The target is Phase kinase-associated protein 1 (SKP1) from Seminavis robusta, perhaps only one domain of it. SKP1 proteins are best known as adaptors in SCF ubiquitin ligases.

Target sequence: MAESGVVNLESREGECFEVPVKVARLSQMIDEMFDEDEDMEDKKVPLPNVSADVLRKVIAFGKHYQEEQMTPIQTPLKSSNIDDLVQKWYAEFVDLPQKQLFELVAAANYLNIKPLLDLTVLAVSILIKGKSAGELREIFNVTSDAADGEGDAAAAGNADGDN

The binder is an antibody Fv, a heavy-chain and a light-chain variable domain, with each chain numbered sequentially from its first residue.

Starting design: VH: QVQLVQSGAEVKKPGSSVKVSCKASGDTINNYVFSWVRQAPGQGLEWMGGINPIFGFINYAPKFQDTVTITADKSTNTVYMEMRSLRSEDTAVYYCASDKTLAIVTVAFGPWGQGTLVTVSS VL: QSALTQPASVSGSPGQSITISCTGTSSDIGFSDYVSWYQQHPGKAPKLMIFDVSKRPSGVSNRFSGSKSGNTASLTISGLQVEDEADYYCSSELEDEPAVVFGGGTKLTVL

Computed backbone of the complex, before any changes:
């Protein structure tokens, strides 16, 4: 019998997802909210740093993780082939365009989902292995604006408060 | 935004080592690139190296590559710089500085630690 | 490690505008759109004033502006105030390695 509660996760865009409590509590950030609030079930948890597309992937990961937990990733890496390091579903899960992969790293870190963070960091580590400095700059520079959520903050004219 | 608090001043003998800590609060170090920058008395800023903690990617200026080790510890949310084989010329204020980015390197250091004076004398 | 070239000192009177230059090579300033400027008062840590050549962090006065032409970046401070008296440093990334280089620094005196 599945735990009966759900939690509503709201993406940056305002799209809501109904997620089983068991799946949502894979996030240590969300898990700690349940420890503090007995009414956390049925409540909306806004995730302003996570897009709807990324949140769908996070939820899909969490649901599969409940069915088949990921094999712990061993270090140092014994292979550059991800299929030798994790089960096929997880290897396929991170076979993503670079932009989406970095967005997923950021979401896993924000939500504090250790197995997802381990998997996505592994995928980035394989991606960058053997790259030149110029190639690394291109890989990381292309993803900076999307992955870290950095915007051009217009300088507000409030200089008096900064000294 | 992260706040950076560094370990206290140190007095060292030539030939010894020093390990300076930089504790972050308000956010996880995994969101940031960190650099160590030193400033000898009356001198300018000198970049020593940096770390991207989430990926464990570390870069050193060539001058420091053989004597400096930069590390990060997520469990304590702290970045470290250890300098070995200290000389009197290594007397300086050592700063940690950071930028909220997943890039490998940055020059846009917003948050800075308060600095750690390391004095190397006999 | 080669420093970017800055004038050793610059001076101005309150209300004036001043410009501090930062000259490098095609392998740093000329290569990169990632140029930053820092203000440092005596005994204090540096403060980021400009990043990405011309952008201001939140809370930095619009009296501070940055630009770049060729291998030279410039910091302009308009409406000079006594509190602007400090050391100023530029920085750039390098073309061929993930590393940072600073300028030698400029002492700004407000007369």
């Amino acid at each position: 019998m599945a735990e009966s509660g759900v939690v509503n996760l709201e993406s940056r865009e305002g799209e809501c997802f109904e997620v089983p409590v068991k799946v949502a509590r894979l996030s240590q950030m969300i898990d700690e909210m349940f420890d503090e609030d007995e009414d956390m079930e049925d409540k909306k948890v806004p995730l302003p740093n996570v897009s709807a597309d990324v949140l769908r992937k996070v939820i899909a990961f969490g649901k599969h993780y409940q069915e088949e937990q990921m094999t712990p990733i061993q270090t140092p890496l014994k292979s550059s082939n991800i299929d030798d390091l994790v089960q096929k579903w997880y290897a396929e899960f991170v076979d993503l365009p670079q932009k989406q992969l970095f967005e997923l790293v950021a979401a896993a870190n924000y939500l504090n989902i250790k197995p997802l963070l381990d998997l996505t960091v592994l995928a980035v580590s394989i991606l960058i292995k053997g790259k030149s400095a110029g190639e690394l700059r291109e890989i990381f520079n292309v993803t900076s604006d999307a992955a870290d959520g950095e915007g051009d903050a217009a300088a507000a004219g409030n200089a008096d408060g900064d000294n | 935004q992260v706040q950076l608090v560094q370990s206290g001043a140190e007095v060292k003998k030539p030939g010894s080592s020093v390990k300076v800590s930089c504790k972050a609060s308000g956010d996880t170090i995994n969101n940031y690139v960190f650099s160590w920058v030193r400033q000898a008395p009356g001198q300018g800023l000198e970049w020593m190296g940096g770390i991207n903690p989430i990926f464990g990617f570390i870069n050193y200026a060539p001058k420091f590559q053989d004597t400096v080790t930069i590390t990060a510890d997520k469990s304590t949310n702290t970045v470290y710089m250890e300098m070995r084989s200290l000389r009197s010329e290594d007397t300086a204020v050592y700063y940690c500085a950071s930028d909220k980015t997943l890039a490998i390197v940055t020059v846009a250091f917003g948050p800075w630690g308060q600095g750690t004076l390391v004095t190397v004398s006999s | 490690q080669s420093a970017l070239t800055q004038p050793a000192s610059v001076s101005g009177s309150p209300g004036q505008s001043i410009t501090i230059s930062c000259t490098g090579t095609s392998s740093d300033i000329g290569f990169s759109d990632y140029v930053s400027w820092y203000q440092q008062h005596p005994g204090k840590a540096p403060k980021l004033m400009i990043f990405d050549v011309s952008k201001r962090p939140s809370g930095v006065s619009n009296r501070f502006s940055g630009s770049k032409s060729g291998n030279t970046a410039s910091l302009t401070i308009s409406g000079l105030q006594v509190e602007d008296e400090a050391d100023y440093y530029c920085s750039s990334e390098l073309e061929d390695e993930p590393a940072v280089v600073f300028g030698g620094g400029t002492k700004l005196t407000v007369l």

In the starting model, the antibody sits on a largely helical surface near the target's C-terminal end. Heavy-chain Asn30 and Asn31 hydrogen-bond to target Asn109. In CDR-H2, heavy-chain Ile54 packs on target Val105, Asn109 and Leu117, Phe55 fills a greasy patch of Phe102, Val105, Val121, Val124 and Phe140, and Phe57 rests on Leu136. Heavy-chain Ile104, in CDR-H3, covers target Leu136 and Phe140. The light-chain gathers around target Arg137: Phe31 packs on it, Glu93 forms a salt bridge with it, and the backbones of Leu94, Glu95 and Glu97 hydrogen-bond to it.

The binding labels below come from scoring the interfaces of predicted structures, so structures and outcomes alike are computed, not measured. Whether any of these antibodies really binds is unknown. Each mutant is compared with the parent, the best design so far.

Problem: Label the heavy-chain F55G, I104R mutant as gain, loss, or neutral with respect to binding.

Solution: Loss, and a large one by prediction; the parent stays. In the parent, heavy-chain Phe55 packs on five target residues, Phe102, Val105, Val121, Val124 and Phe140, while Ile104 covers Leu136 and Phe140. The mutant yields no reliable docked arrangement, so its new contacts can't be read. A likely reason is that glycine has no side chain to fill the greasy patch and arginine brings charge to another. The two substitutions came together, so the blame can't be divided.

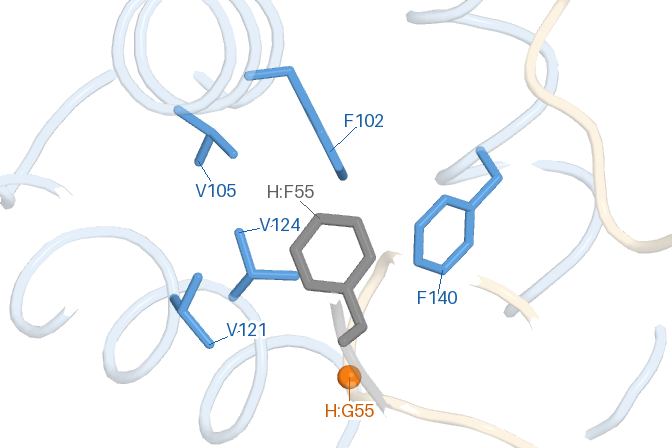
Heavy-chain F55G laid onto the parent's pose, with the old side chain in gray, the new one in orange and target residues Phe102, Val105, Val121, Val124 and Phe140 in blue. The close-ups each come from a single predicted structure, whose polar contacts are dashed; some don't hold up in repeat predictions, and the text doesn't count them.

Problem: Thinking about heavy-chain I54L with F57Y, both in CDR-H2. Worth it?

Solution: Probably, yes. A gain in binding is predicted, and this mutant becomes the parent. Ile54 packs on target Val105, Asn109 and Leu117; Leu54 packs on Leu117 and Val121 instead. Tyr57 keeps the contact with Leu136 that Phe57 had. The pose shifts, and heavy-chain Ile104 loses its packing on Leu136. The contact list is no richer than before, so it doesn't explain the gain. It does show that both new side chains are accommodated.

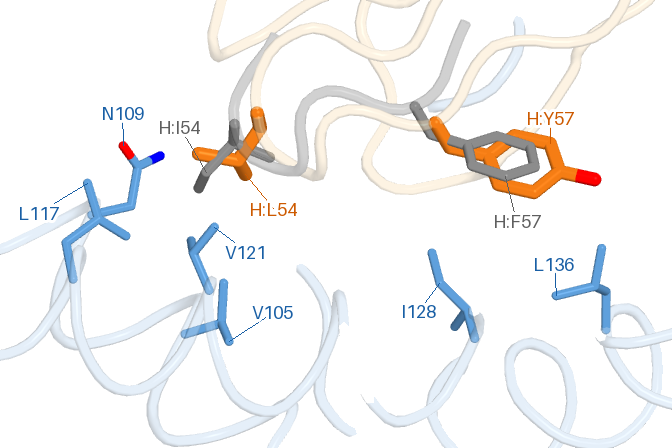
Heavy-chain I54L and F57Y near target residues Val105, Asn109, Leu117, Val121, Ile128 and Leu136.

Problem: Briefly: heavy-chain F55I plus light-chain E97R, and binding?

Solution: Impairs it, by prediction, though not drastically; the parent is kept. Phe55 touches five target residues, whereas Ile55 holds only Val124 and Phe140. Light-chain residue 97, in CDR-L3, brushes Ala133 and Arg137 with either side chain. As the pose shifts, heavy-chain Leu54 gains Val105 and Asn109 but gives up Val121, and Ile104 recovers Leu136. These gains don't offset the loss in the prediction, perhaps because isoleucine is smaller than phenylalanine and covers less of the patch. The effect of E97R can't be separated out.

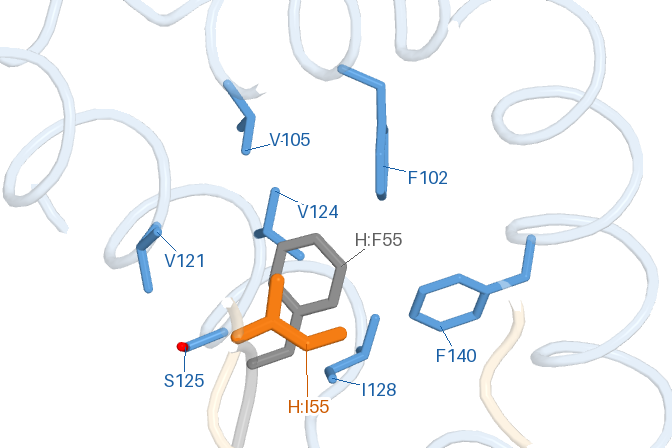
Heavy-chain F55I near target residues Phe102, Val105, Val121, Val124, Ser125, Ile128 and Phe140.

Problem: Should heavy-chain T106M with light-chain P98G be considered a gain-of-binding variant?

Solution: No, it is predicted to lose binding, and heavily. The parent is unchanged. Heavy-chain Thr106, in CDR-H3, has no lasting contact with the target, and light-chain Pro98, in CDR-L3, only grazes Ala133. The mutant gives no dependable pose. With so little contact at either position beforehand, the interface doesn't explain so large a drop, nor does it show which substitution matters more.

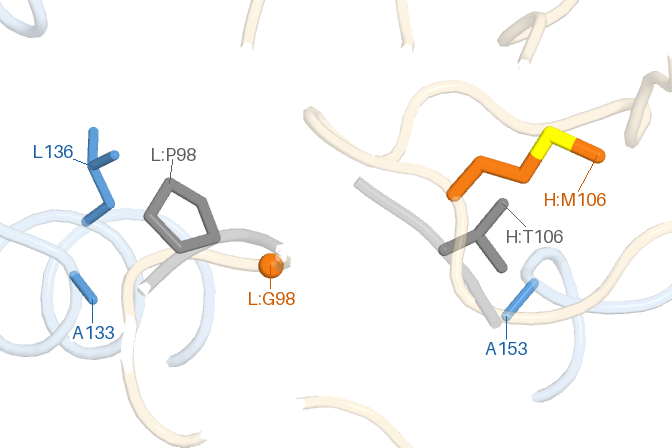
Light-chain P98G and heavy-chain T106M laid onto the parent's pose, near target residues Ala133, Leu136 and Ala153.

Problem: Label the heavy-chain L54H, A108S mutant as gain, loss, or neutral with respect to binding.

Solution: Loss, again predicted to be large, so the parent stands. Leu54 packs on target Leu117 and Val121, while Ala108, in CDR-H3, makes no steady contact. The model finds no trustworthy placement for the mutant. Histidine is more polar than leucine, which probably suits those two greasy neighbors poorly. Still, A108S was changed at the same time and may contribute.

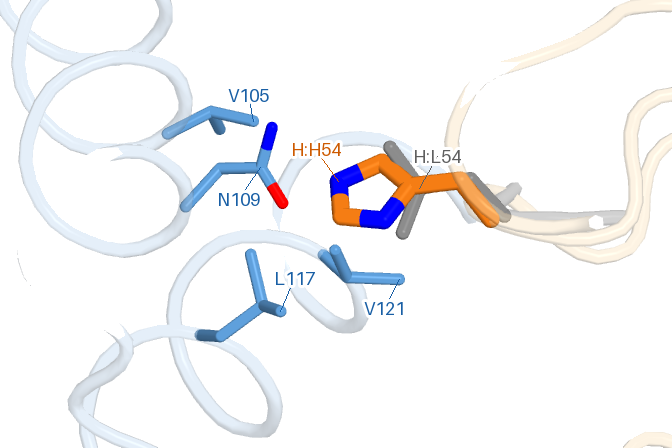
Heavy-chain L54H laid onto the parent's pose, near target residues Val105, Asn109, Leu117 and Val121.

Problem: Thinking about heavy-chain K100R with L102E, both in CDR-H3. Worth it?

Solution: Probably not; binding is predicted to fall a long way, and the parent remains. This time there is a pose to read. Lys100 has no steady contact, and Arg100 just reaches Asn158. Leu102 lightly touches Phe140 and Ala147; Glu102 keeps only the touch on Phe140. The pose shifts, and although heavy-chain Ile104 gains Ile128, the backbones of light-chain Leu94 and Glu95 lose their hydrogen bonds to Arg137. A charged glutamate beside Phe140 may be part of the trouble, but the pair isn't separated.

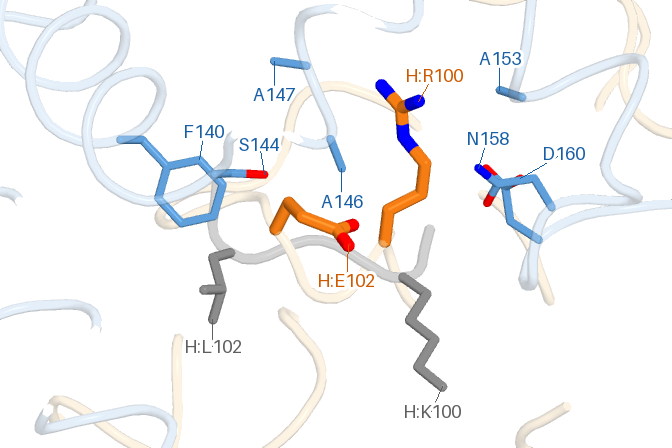
Heavy-chain K100R and L102E near target residues Phe140, Ser144, Ala146, Ala147, Ala153, Asn158 and Asp160.

Problem: Briefly: heavy-chain L54V plus D99I, and binding?

Solution: Impairs it, with a large predicted loss; the parent carries on. Leu54 packs on Leu117 and Val121, and Asp99, in CDR-H3, has no steady target contact. No confident arrangement emerges for the mutant. Valine is greasy but smaller than leucine, so it may fill the space by Leu117 and Val121 less well. What Ile99 does can't be told from this pair.

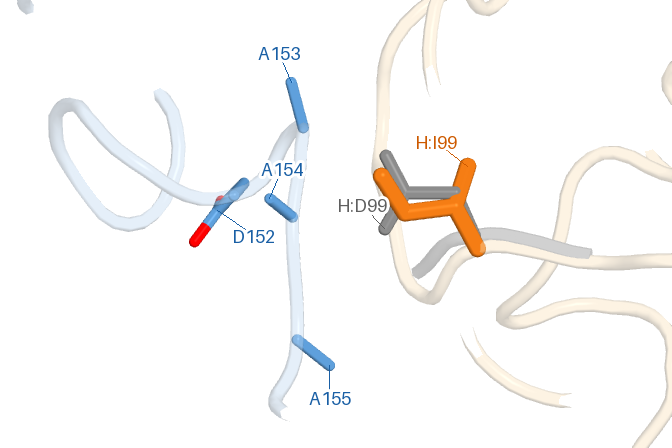
Heavy-chain D99I laid onto the parent's pose, near target residues Asp152, Ala153, Ala154 and Ala155.

Problem: Should heavy-chain F55P with light-chain E95L be considered a gain-of-binding variant?

Solution: No, it loses binding by a wide margin in the prediction, and the parent is retained. Phe55 is the broad contact on Phe102, Val105, Val121, Val124 and Phe140. Light-chain Glu95 holds Arg137 through its backbone, not its side chain. The mutant has no pose that can be relied on. Proline is smaller than phenylalanine and not aromatic, so it probably covers the patch poorly, but a share of the loss could belong to E95L.

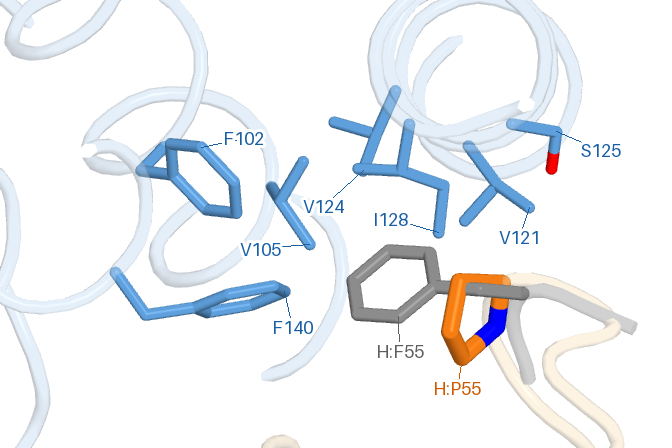
Heavy-chain F55P laid onto the parent's pose, near target residues Phe102, Val105, Val121, Val124, Ser125, Ile128 and Phe140.

Problem: Label the heavy-chain F55V, K100Y mutant as gain, loss, or neutral with respect to binding.

Solution: Loss, and a large one as modelled; the parent is untouched. The same five-residue contact of Phe55 is at stake, while Lys100 has no steady partner on the target. Once more the mutant can't be placed with confidence. Valine keeps the greasy character but not the size, which suggests that greasiness alone isn't enough at position 55. K100Y remains a possible contributor.

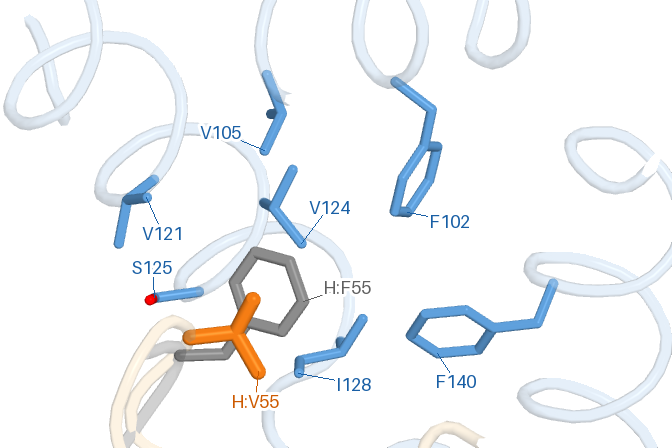
Heavy-chain F55V laid onto the parent's pose, near target residues Phe102, Val105, Val121, Val124, Ser125, Ile128 and Phe140.

Problem: Thinking about heavy-chain V105F with light-chain P98L. Worth it?

Solution: Probably, yes. A gain in binding is predicted, and this mutant is the new parent. Light-chain Pro98 only grazes Ala133, whereas Leu98 packs on Ala133, Leu136 and Arg137. Heavy-chain residue 105, in CDR-H3, has no steady target contact either as valine or as phenylalanine. The pose also shifts. The larger, greasy leucine plausibly helps by covering more of the target, though the pair was tested only together.

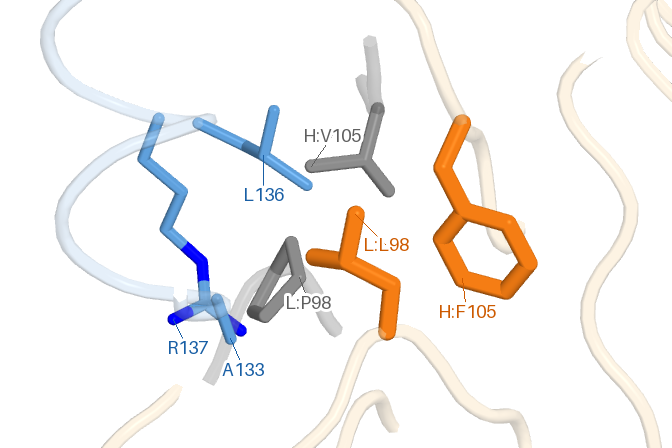
Light-chain P98L and heavy-chain V105F near target residues Ala133, Leu136 and Arg137.

Problem: Briefly: heavy-chain T106V plus V107T, and binding?

Solution: Improves it, by prediction, and the mutant takes over as parent. Neither CDR-H3 position has a steady target contact before or after. The differences lie elsewhere: as the pose shifts, heavy-chain Ala103 packs on Phe140, Ile104 on Leu136 and Phe105 on Arg137, while the backbone of Phe55 loses a hydrogen bond to Ser125. The added packing may account for the gain, but the contacts don't show how these two substitutions bring it about.

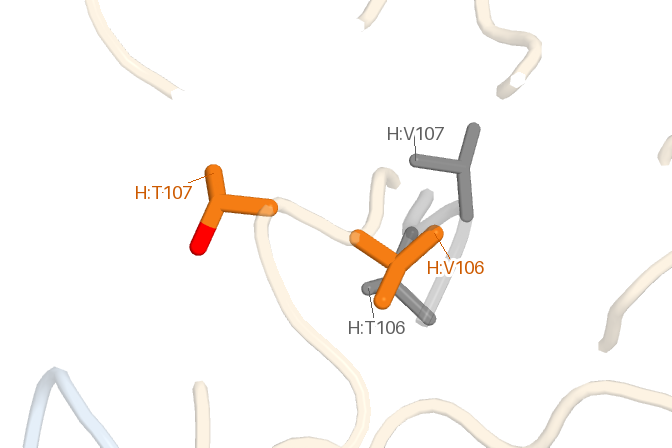
Heavy-chain T106V and V107T, with no target residue close enough to be drawn.

Problem: Should heavy-chain F55D with S98P be considered a gain-of-binding variant?

Solution: No, it is predicted to lose binding, and by a lot. The parent holds. In this parent, Phe55 packs on Val105, Val121, Val124 and Phe140, and Ser98, next to CDR-H3's Asp99, has no steady contact. The mutant produces no reliable pose. A negative charge is a poor match for four greasy residues, which is the likeliest reason, though S98P may also do harm.

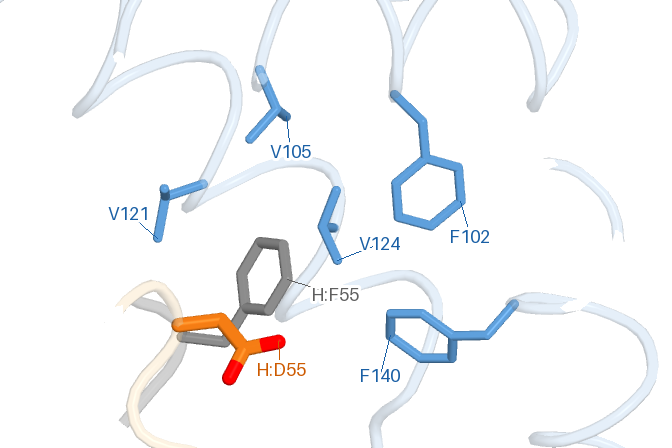
Heavy-chain F55D laid onto the parent's pose, near target residues Phe102, Val105, Val121, Val124 and Phe140.

Problem: Label the heavy-chain I104P, A108S mutant as gain, loss, or neutral with respect to binding.

Solution: Loss, a plain rather than a large one in the prediction, and the parent stays. Ile104 packs on Ile128, Leu136 and Phe140; Pro104 keeps only Phe140. Residue 108 has no steady contact as alanine or serine. The pose shifts, heavy-chain Tyr57 and Phe105 both pick up Leu136, and light-chain Leu98 lets go of Arg137. The reduced greasy contact at 104 probably matters, and the new contacts don't make up for it. A108S could still play a part.

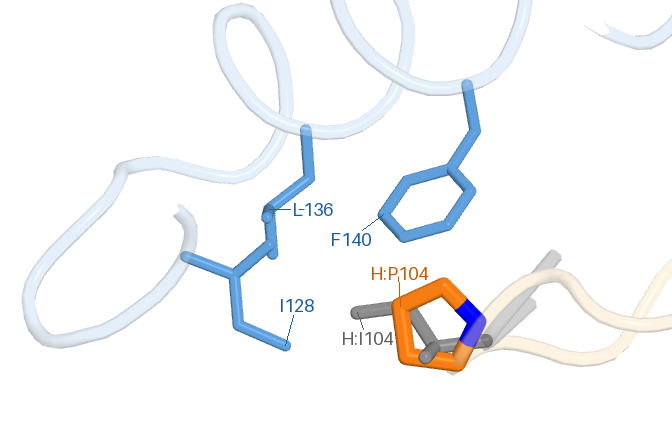
Heavy-chain I104P near target residues Ile128, Leu136 and Phe140.

Problem: Thinking about heavy-chain N30R with D99W. Worth it?

Solution: Probably, yes. Binding is predicted to improve, and the mutant becomes the parent. Asn30, in CDR-H1, hydrogen-bonds to Asn109; Arg30 keeps a hydrogen bond to that residue and its side chain adds one to the Asn109 backbone. Asp99 has no steady contact, whereas Trp99 packs on Gly149 and Glu150. The pose shifts too. Two larger side chains that reach more of the target offer a reasonable explanation, without showing which contributes more.

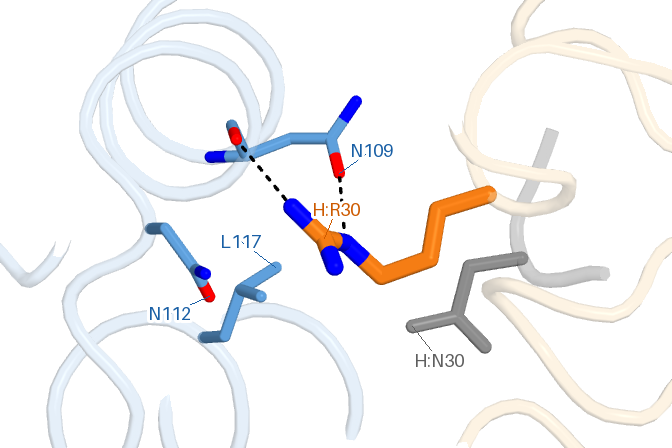
Heavy-chain N30R near target residues Asn109, Asn112 and Leu117.

This last mutant is the best design overall, predicted to be far better than the start, with a confidently modelled interface. It carries heavy-chain N30R, I54L, F57Y, D99W, V105F, T106V and V107T, and light-chain P98L.

Final design: VH: QVQLVQSGAEVKKPGSSVKVSCKASGDTIRNYVFSWVRQAPGQGLEWMGGINPLFGYINYAPKFQDTVTITADKSTNTVYMEMRSLRSEDTAVYYCASWKTLAIFVTAFGPWGQGTLVTVSS VL: QSALTQPASVSGSPGQSITISCTGTSSDIGFSDYVSWYQQHPGKAPKLMIFDVSKRPSGVSNRFSGSKSGNTASLTISGLQVEDEADYYCSSELEDELAVVFGGGTKLTVL

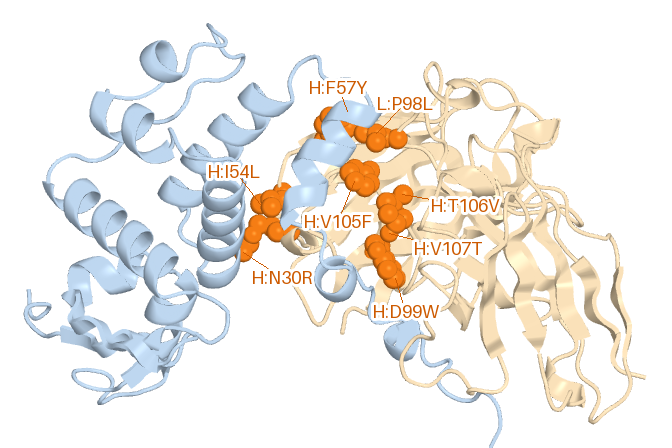
The whole final complex, with the target in pale blue, the binder in pale orange and the side chains that differ from the start as orange spheres.

Problem: What does this target want from a binder?

Solution: The predictions favor a large aromatic side chain at heavy-chain 55, set against Val105, Val121 and Val124. Glycine, isoleucine, proline, valine and aspartate all lose there, though each came with another substitution. At heavy-chain 54 they favor leucine near Leu117 and Val121; isoleucine served in the start, while the mutants with histidine or valine fell far. Heavy-chain 104 should stay isoleucine, over Ile128, Leu136 and Phe140, since the mutants with arginine and proline there both lose.

Around target Arg137, the final model keeps the light-chain Glu93 salt bridge and the backbone hydrogen bonds from Leu94, Glu95 and Glu97. Light-chain 98 favors a greasy leucine over proline, and the glycine mutant does badly. At the edges, heavy-chain Arg30 suits Asn109 and Trp99 suits Gly149 and Glu150, with the credit shared between them.

What to avoid is charge or lost bulk in the greasy patches, and probably glutamate at heavy-chain 102. Changes at CDR-H3 positions without target contact deserve caution as well: some accompany gains and others large losses, and the contacts don't say why.